The target is archaeal translation initiation factor 5A.

Target sequence: MSKPTSVGSLKRGQSIVINGEPYKIVSLEKSKPGKHGSAKARITAIHVFNNTKKSIVSPVNAKIDVPLIEKRTAQVVYMEDDSVQLMDLESYESFFALKPKEKEMLDKLAANVEVEYWNVLGRTKIVRVKGPS

Starting nanobody (both chains are numbered sequentially): QVQLQESGGGLVQAGGSLRLSCAASGTISSIFMMGWYRQAPGKERELVASIYIGGVTDYADSVKGRFTISRDNAKNTVYLQMNSLKPEDTAVYYCAVGDLWLDSLDEDDYYWGQGTQVTVSS

Predicted structure:
């Protein structure tokens, strides 16, 4: 579900795991401390699901986990108030996911519409509505 | 396909203000980043300001304290309020949009506007 990666090799746009939660990096600044310290990185990142900001400082040679993000396609089977039933188009497994909050995606969401979703750290996020299948 | 419509450029005297806007349409995905870049004649395109989903902002050092970026998520519109304008701010300003679907924030992967001219006279 995740892979340890050197902090020094991270780039903007990559995702990392902080306290068990996935964050997408928006800035990364490296600096050298005083005479006896190792180089450090200041990372600012945005939580994948709730959009909150987090900043951390870490030595560049430290390890941090990078989550596996599965990018998959599903068909909407059934609509509920706050959720939709999806069927994955490769595995044909059905499951419920929360509706996206963005109005344009909500307006396009309907039975038989295809969506693209992320599965990351066991959680699902609808990230694109592709339109009727 | 994301389509970008920029407005608000023009000619202004030094010390004046302009407000740029850029409306994104045709989006059926989560927009992660909206921003403004500028390019003066003979220079490379440079970041002016960016705003991410959740309200995180980033500014070029040369515009901090004078420019303010904001976004209206309901309209998929980003604004750049430019105060205390200087002749060195003269450039074509480009709107940029980064889709959440993308794995990176590489400028080559952004959607780009046509550009709007900003000219600051002394």
């Amino acid at each position: 579900m995740s892979k340890p990666t050197s902090v020094g090799s991270l780039k903007r746009g990559q995702s990392i795991v902080i306290n068990g939660e996935p964050y997408k990096i928006v800035s990364l600044e490296k600096s050298k401390p005083g005479k006896h310290g190792s180089a450090k990185a200041r990372i600012t990142a945005i939580h994948v699901f709730n959009n909150t900001k987090k900043s951390i400082v870490s030595p560049v040679n430290a390890k941090i986990d990078v989550p596996l993000i599965e990018k998959r396609t599903a068909q909407v089977v059934y609509m509920e108030d706050d959720s939709v039933q999806l069927m994955d188009l490769e595995s044909y497994e059905s499951f419920f996911a929360l509706k996206p909050k963005e109005k344009e995606m909500l307006d396009k969401l309907a039975a038989n519409v295809e969506v693209e979703y992320w599965n990351v750290l066991g959680r699902t996020k609808i990230v694109r509505v592709k339109g009727p299948s | 396909q994301v389509q970008l419509q920029e407005s608000g450029g023009g000619l202004v005297q030094a010390g004046g203000s302009l407000r740029l806007s850029c409306a994104a349409s045709g989006t059926i995905s989560s927009i992660f980043m909206m921003g403004w870049y500028r390019q003066a004649p003979g220079k490379e395109r440079e970041l002016v300001a960016s705003i991410y989903i959740g309200g995180v902002t980033d500014y070029a050092d040369s515009v901090k304290g004078r420019f303010t970026i904001s976004r209206d998520n309901a309209k998929n519109t980003v604004y750049l309020q430019m105060n205390s304008l200087k002749p060195e701010d003269t450039a074509v300003y480009y709107c940029a949009v980064g889709d959440l679907w993308l794995d990176s924030l590489d400028e080559d992967d952004y959607y780009w506007g046509q550009g709007t001219q900003v000219t600051v006279s002394s």

All structures and binding effects here are computed, not measured.

Q: In CDR3, the nanobody's Leu105 rests against the target's Arg12 and Gly13, with a backbone hydrogen bond to Arg12. Is tighter or looser binding predicted after mutating leucine 105 to tyrosine?

A: Looser. The candidate cannot be placed reliably on the target, so its contacts are unknown. The larger ring may be hard to accommodate.

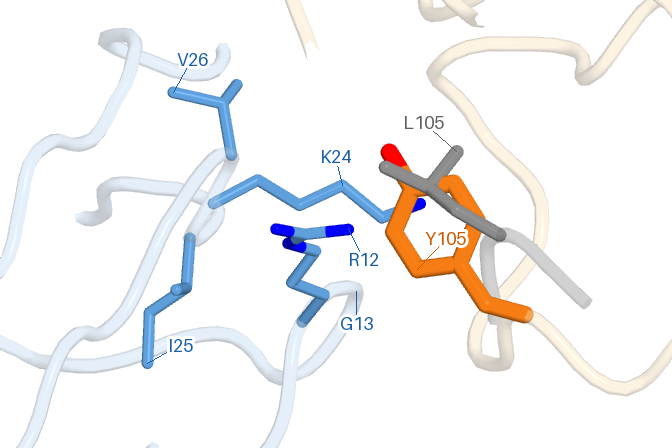
Leucine 105 to tyrosine near the target's Arg12 and Gly13, with the old side chain gray, the new one orange and target residues blue. Only one of the repeated predictions is pictured each time, with dashes for its possible hydrogen bonds; the text follows the consensus of the predictions, so the two can differ.

Q: Also in CDR3, Asp99 forms a salt bridge with the target's Arg128, Trp101 lies against Lys71, Glu116, Trp118, Val127 and Arg128, and Leu102's backbone bonds to Lys24. Are aspartate 99 to glutamate, tryptophan 101 to serine and leucine 102 to serine expected to increase affinity?

A: Yes, a large increase is expected, and this becomes the working design. The salt bridge and backbone bond survive, while Ser101 only grazes the target. The nanobody's Leu100 gains a backbone bond to Lys24, and its Asn76 loses a bond to Glu104. Shedding bulk may let the loop settle, though no mutation can be credited alone.

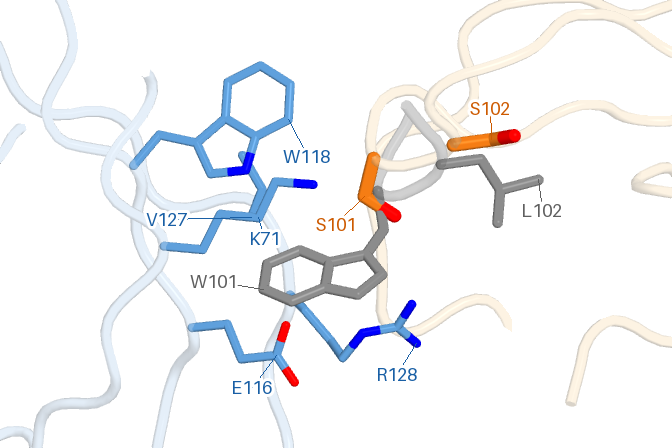
Tryptophan 101 and leucine 102 to serine, with the target's Lys71, Trp118 and Arg128.

Q: Leu100 now nestles against the target's Lys24, Trp118 and Lys125, while Ser101 and Ser104 make only glancing contact. Are leucine 100 to alanine, serine 101 to glutamine and serine 104 to arginine likely to harm binding?

A: Yes, likely very harmful. Ala100 keeps the backbone bond to Lys24 but loses the packing, a plausible cause. Gln101 adds a backbone bond to Lys71, and Arg104 contributes little.

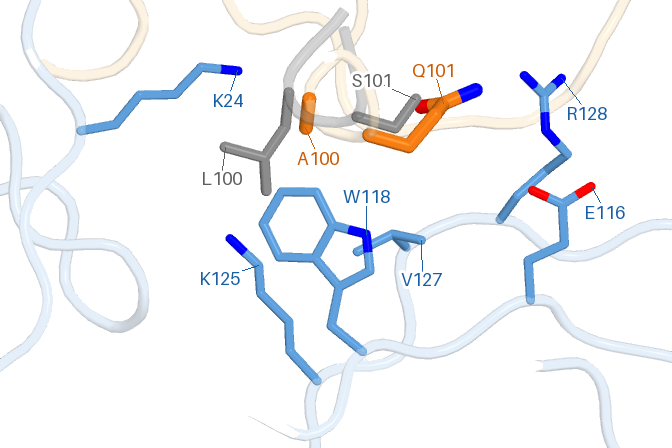
Leucine 100 to alanine and serine 101 to glutamine, with the target's Lys24, Trp118 and Lys125.

Q: Gly26 in CDR1 bonds through its backbone to the target's Glu104, and Asp103 in CDR3 pairs with Lys71. Tighter or looser predicted binding after glycine 26 to lysine and aspartate 103 to threonine?

A: Looser. Lys26 finds no stable partner, and Thr103 touches Lys71 and Trp118 without the charge pairing. The nanobody's Thr27 and Ile28 also lose backbone bonds to Glu104 and Val129, so either loop could be responsible.

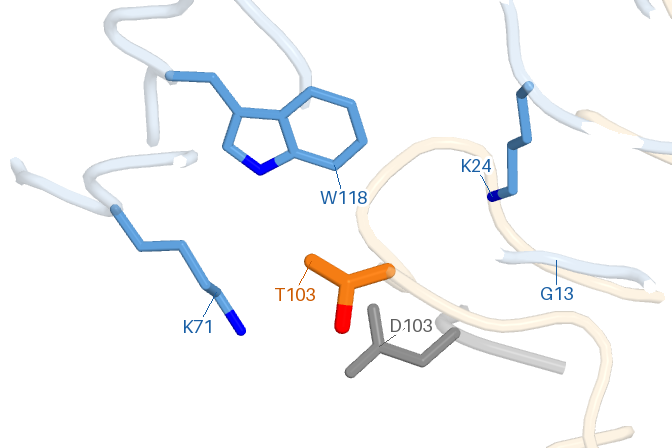
Aspartate 103 to threonine, with the target's Lys71 and Trp118.

Q: Leu105 still sits against the target's Arg12 and Gly13. With the revised CDR3, is leucine 105 to tyrosine expected to increase affinity?

A: No; a decrease is expected. Tyr105 reaches Lys24 as well as Arg12 and Gly13, but loses the backbone bond to Arg12. The ring may push the backbone out of position.

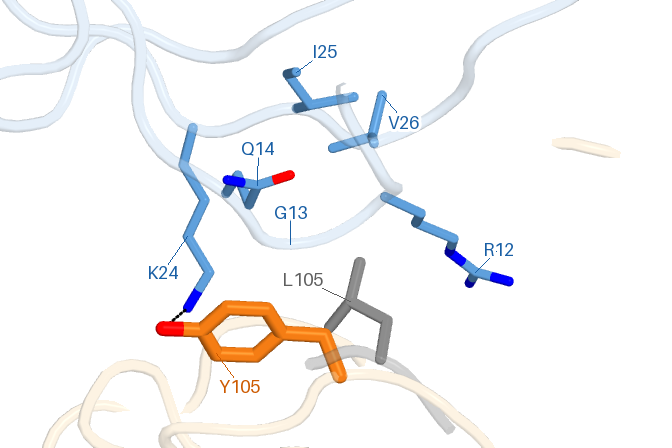
Leucine 105 to tyrosine, with the target's Arg12, Gly13 and Lys24.

Q: Phe32 in CDR1 covers the target's Lys24, Val26 and Ile46. In CDR2, Tyr52 shares Val26 and Ile46 and bonds to Arg12, while Ile53 touches Asn51. Are phenylalanine 32 to tyrosine, tyrosine 52 to asparagine and isoleucine 53 to valine likely to be harmful?

A: Yes, binding is predicted to suffer badly, and no dependable binding position emerges. Adding polar groups over greasy Val26 and Ile46 may be the problem.

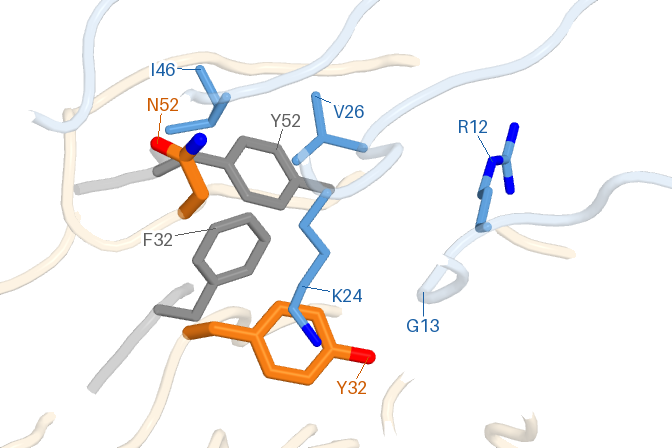
Phenylalanine 32 to tyrosine and tyrosine 52 to asparagine, with the target's Val26 and Ile46.

Q: Ile28 touches the target's Lys108 and Arg128 and pairs backbones with Val129; Ile53 meets Asn51, and Asp103 meets Lys71. Does modelled binding tighten or loosen after isoleucine 28 to methionine, isoleucine 53 to histidine and aspartate 103 to asparagine?

A: It loosens. His53 gains a hydrogen bond to Asn51, but Met28 lets go of Arg128, and neutral Asn103 gives up the salt bridge. Those losses may outweigh the gain.

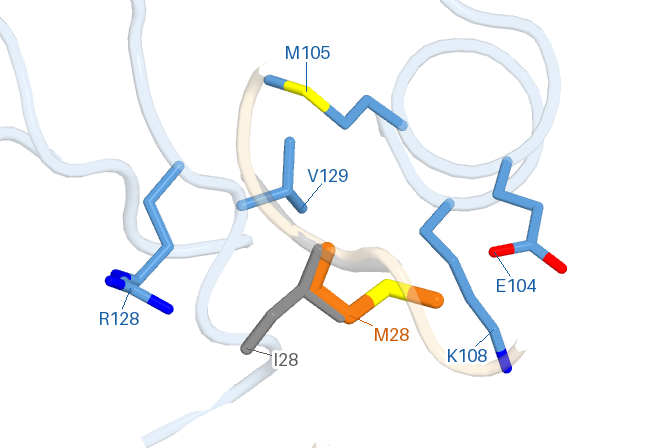
Isoleucine 28 to methionine, with the target's Lys108, Arg128 and Val129.

Q: Ser29 leans on the target's Arg128, and Tyr52 bonds to Arg12 while covering Val26 and Ile46. Are serine 29 to glycine and tyrosine 52 to phenylalanine expected to raise affinity?

A: Yes, a rise is expected, and both enter the working design. Gly29 only brushes the target. Phe52 keeps the hydrophobic packing without the Arg12 bond, suggesting that the ring matters more than its hydroxyl, though either mutation could explain the gain.

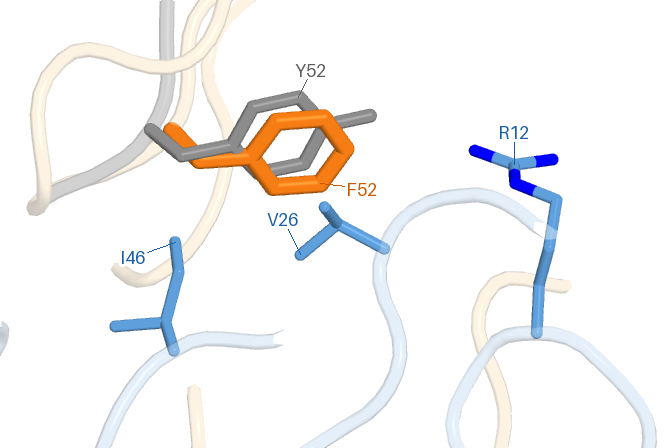
Tyrosine 52 to phenylalanine, with the target's Arg12, Val26 and Ile46.

Q: Phe32 spans the target's Lys24, Val26 and Ile46, Asp103 pairs with Lys71, and Tyr110 in CDR3 skims Arg12. Are phenylalanine 32 to isoleucine, aspartate 103 to glutamate and tyrosine 110 to leucine likely to hurt binding?

A: Yes, likely by a lot. Glu103 preserves the salt bridge and Leu110 makes no lasting contact. Ile32 reaches only Lys24, and the nanobody's Phe52 and Val56 both lose Ile46, so the hydrophobic cluster appears to come apart.

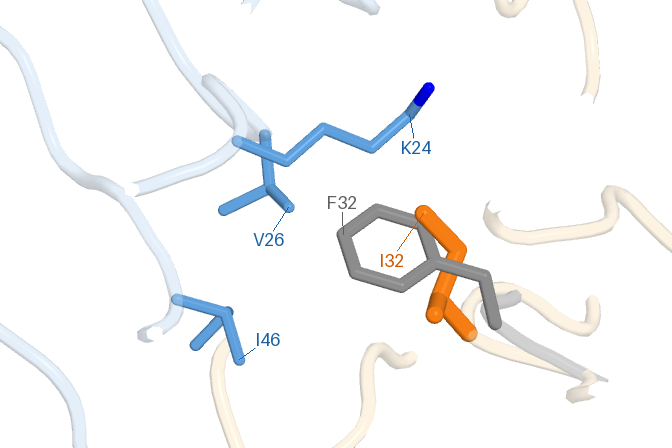
Phenylalanine 32 to isoleucine, with the target's Lys24, Val26 and Ile46.

Q: Phe32 sits in that cluster, while Gly54 lightly touches the target's Asn51 and Ser104 its Arg12 and Gly13. Tighter or looser computed binding after phenylalanine 32 to valine, glycine 54 to leucine and serine 104 to tyrosine?

A: Much looser, with no trustworthy placement on the target. Valine may be too short to replace the ring, though the added bulk elsewhere could also interfere.

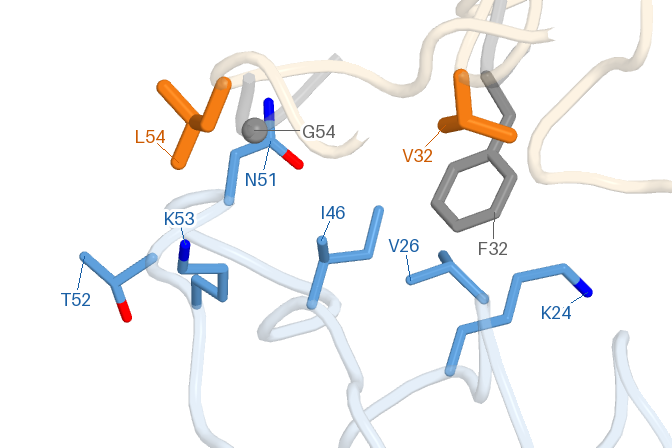
Phenylalanine 32 to valine and glycine 54 to leucine, with the target's Val26, Ile46 and Asn51.

Q: Met33 in CDR1 has no consistent target contact, while Leu105 touches the target's Arg12, Gly13 and Val26. Are methionine 33 to glycine and leucine 105 to tyrosine expected to increase affinity?

A: No; a large decrease is expected. Tyr105 retains only Arg12, and the nanobody's Gly26 and Thr27 lose their bonds to Glu104. Gly33 stays off the target, but removing methionine may leave CDR1 less supported.

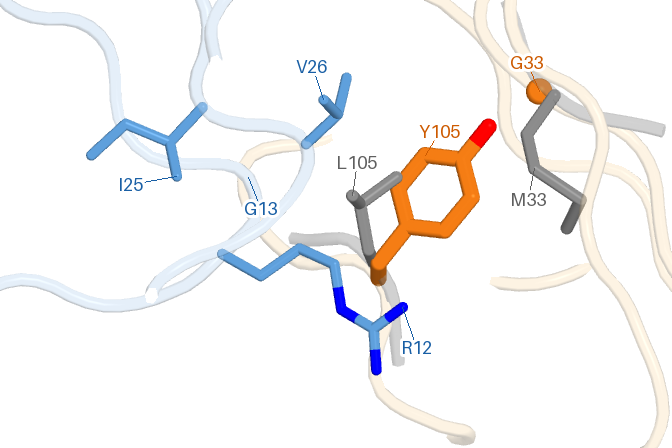
Leucine 105 to tyrosine and methionine 33 to glycine, with the target's Arg12, Gly13 and Val26.

Q: Thr27 bonds to the target's Glu104 through backbone and side chain, Ser101 touches Val127, and Leu105 is seated as before. Are threonine 27 to arginine, serine 101 to asparagine and leucine 105 to glutamine likely to be harmful?

A: Yes, a steep drop in affinity is predicted. Arg27 moves to Arg128 and Lys130, while Gln105 keeps only Gly13. Asn101 gains bonds to Lys71, Glu116 and Trp118, which apparently cannot offset a displaced CDR1 and thinner packing.

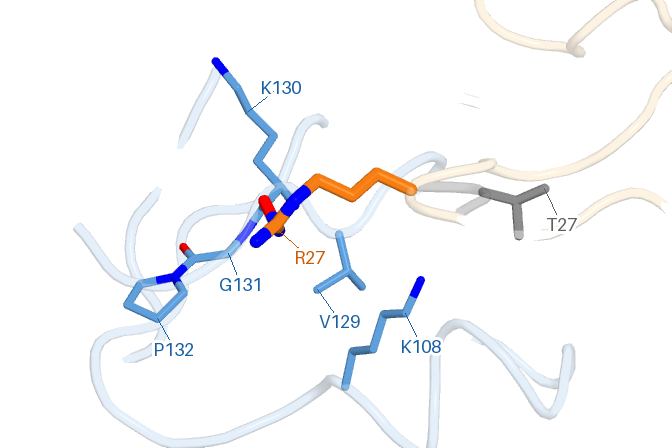
Threonine 27 to arginine, with the old binder overlaid on the new pose near the target's Val129 and Lys130.

Q: Thr27 holds the target's Glu104 by backbone and side chain in the working design. Tighter or looser predicted binding after threonine 27 to methionine?

A: Tighter, so Met27 joins the working design. The backbone bond remains, the side-chain bond goes, and neighboring Ile28 loses Lys108. The hydroxyl seems dispensable, but these contacts do not explain the improvement.

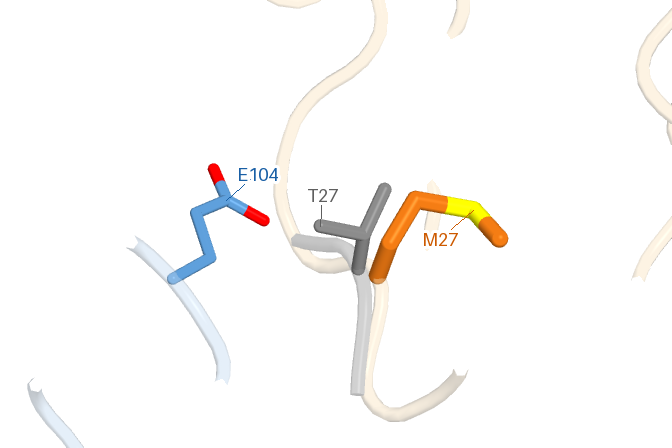
Threonine 27 to methionine, with the target's Glu104.

Q: Gly26 bonds to the target's Glu104, and Leu105 rests on Arg12 and Gly13. Are glycine 26 to serine and leucine 105 to isoleucine expected to increase affinity?

A: No; a large decrease is expected. Ser26 keeps the backbone bond, and Ile105 loses Gly13. So small a change hardly explains the drop; glycine's flexibility or leucine's shape may matter.

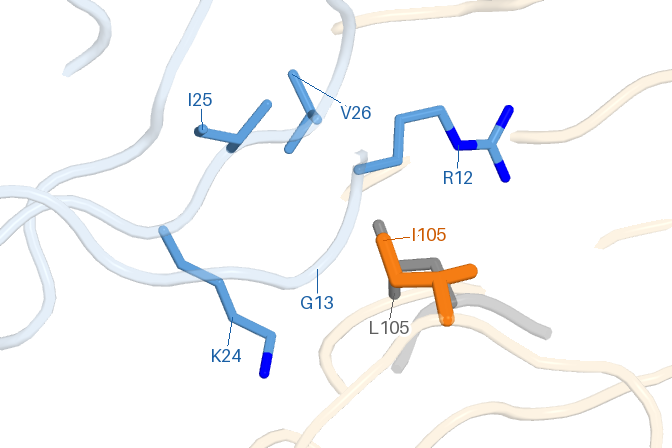
Leucine 105 to isoleucine, with the target's Arg12 and Gly13.

Q: Gly29 just brushes the target's Met105, Val127 and Arg128. Is glycine 29 to aspartate likely to harm binding?

A: Yes, likely very harmful. Asp29 forms a salt bridge with Arg128, but the nanobody's Gly26 and Met27 lose their backbone bonds to Glu104, and Ile28 loses Arg128. The new pair seems to pull CDR1 out of place.

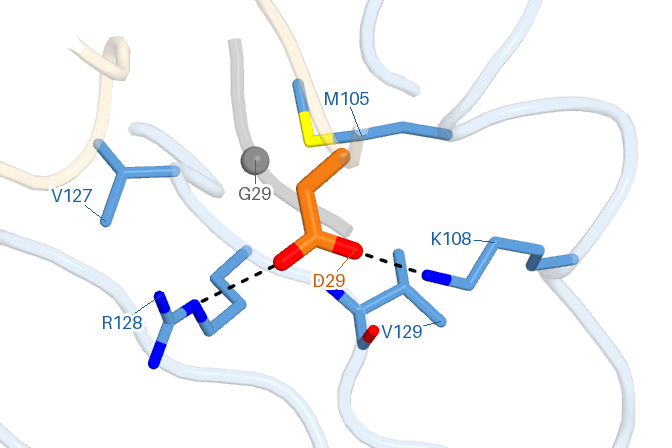
Glycine 29 to aspartate, with the target's Met105, Val127 and Arg128.

Q: Ser30 bonds to the target's Glu102 and pairs backbones with Val127, while Leu100 fits against Lys24, Trp118 and Lys125. Tighter or looser modelled binding after serine 30 to arginine and leucine 100 to histidine?

A: Far looser. Arg30 forms a salt bridge with Glu102 but sits close to positively charged Lys125. His100 keeps only Trp118, losing even the backbone bond to Lys24. Repulsion and lost packing may both contribute.

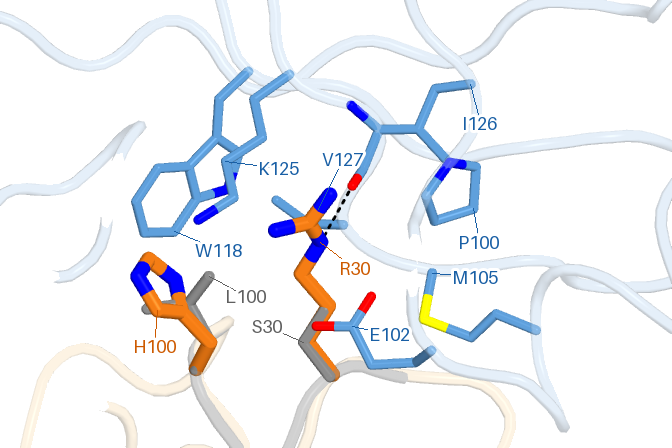
Serine 30 to arginine and leucine 100 to histidine, with the target's Glu102, Trp118 and Lys125.

Q: Phe32 covers the target's Lys24, Val26 and Ile46, while Ser104 and Tyr110 skim Arg12. Are phenylalanine 32 to isoleucine, serine 104 to glutamate and tyrosine 110 to aspartate expected to increase affinity?

A: No; a large decrease is expected, and the candidate finds no reliable position. Losing the ring is a plausible cause, although Phe32 is never mutated alone.

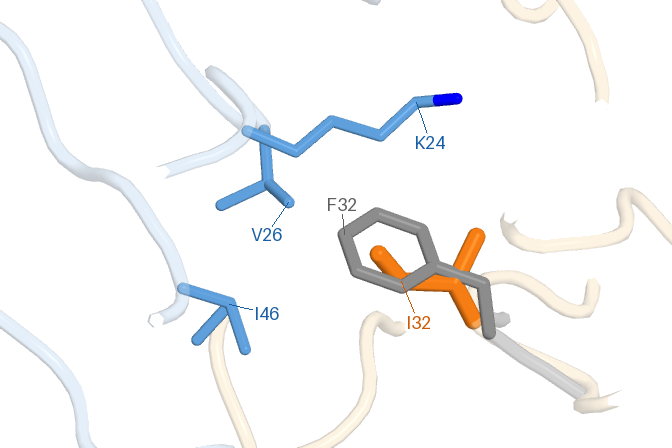
Phenylalanine 32 to isoleucine, with the target's Lys24, Val26 and Ile46.

The best design carries Met27, Gly29, Phe52, Glu99, Ser101 and Ser102. It is predicted to bind far better than the starting nanobody, with a confidently modelled interface.

Final sequence: QVQLQESGGGLVQAGGSLRLSCAASGMIGSIFMMGWYRQAPGKERELVASIFIGGVTDYADSVKGRFTISRDNAKNTVYLQMNSLKPEDTAVYYCAVGELSSDSLDEDDYYWGQGTQVTVSS

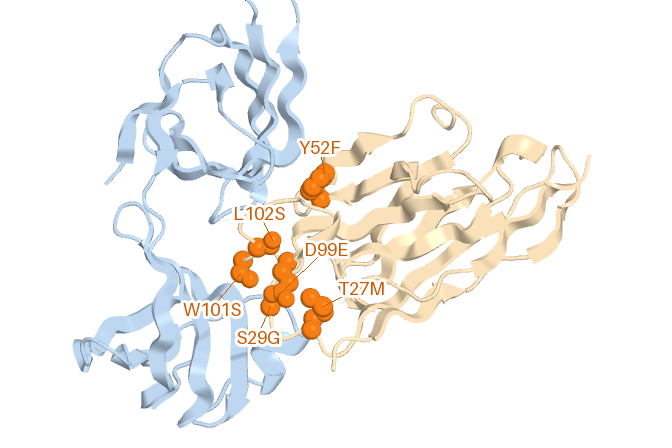
The final complex, with the target pale blue, the nanobody pale orange and the changed side chains as orange spheres.

The predictions favor a nanobody that covers the target's Val26 and Ile46 with phenylalanines at 32 and 52. They favor leucine at 100, against the target's Lys24, Trp118 and Lys125, and at 105, against Arg12 and Gly13. Acidic residues at 99 and 103 suit the target's Arg128 and Lys71, and small serines suit 101 and 102. CDR1 does best with glycines at 26 and 29, methionine at 27 and serine at 30, its backbone bonded to the target's Glu104, Val127 and Val129.

They disfavor tyrosine at 105 and aspartate at 29. On the weaker evidence of combined mutations, they also disfavor replacing Phe32 or Leu100, neutralizing Asp103, and placing a positive charge beside the target's Lys125.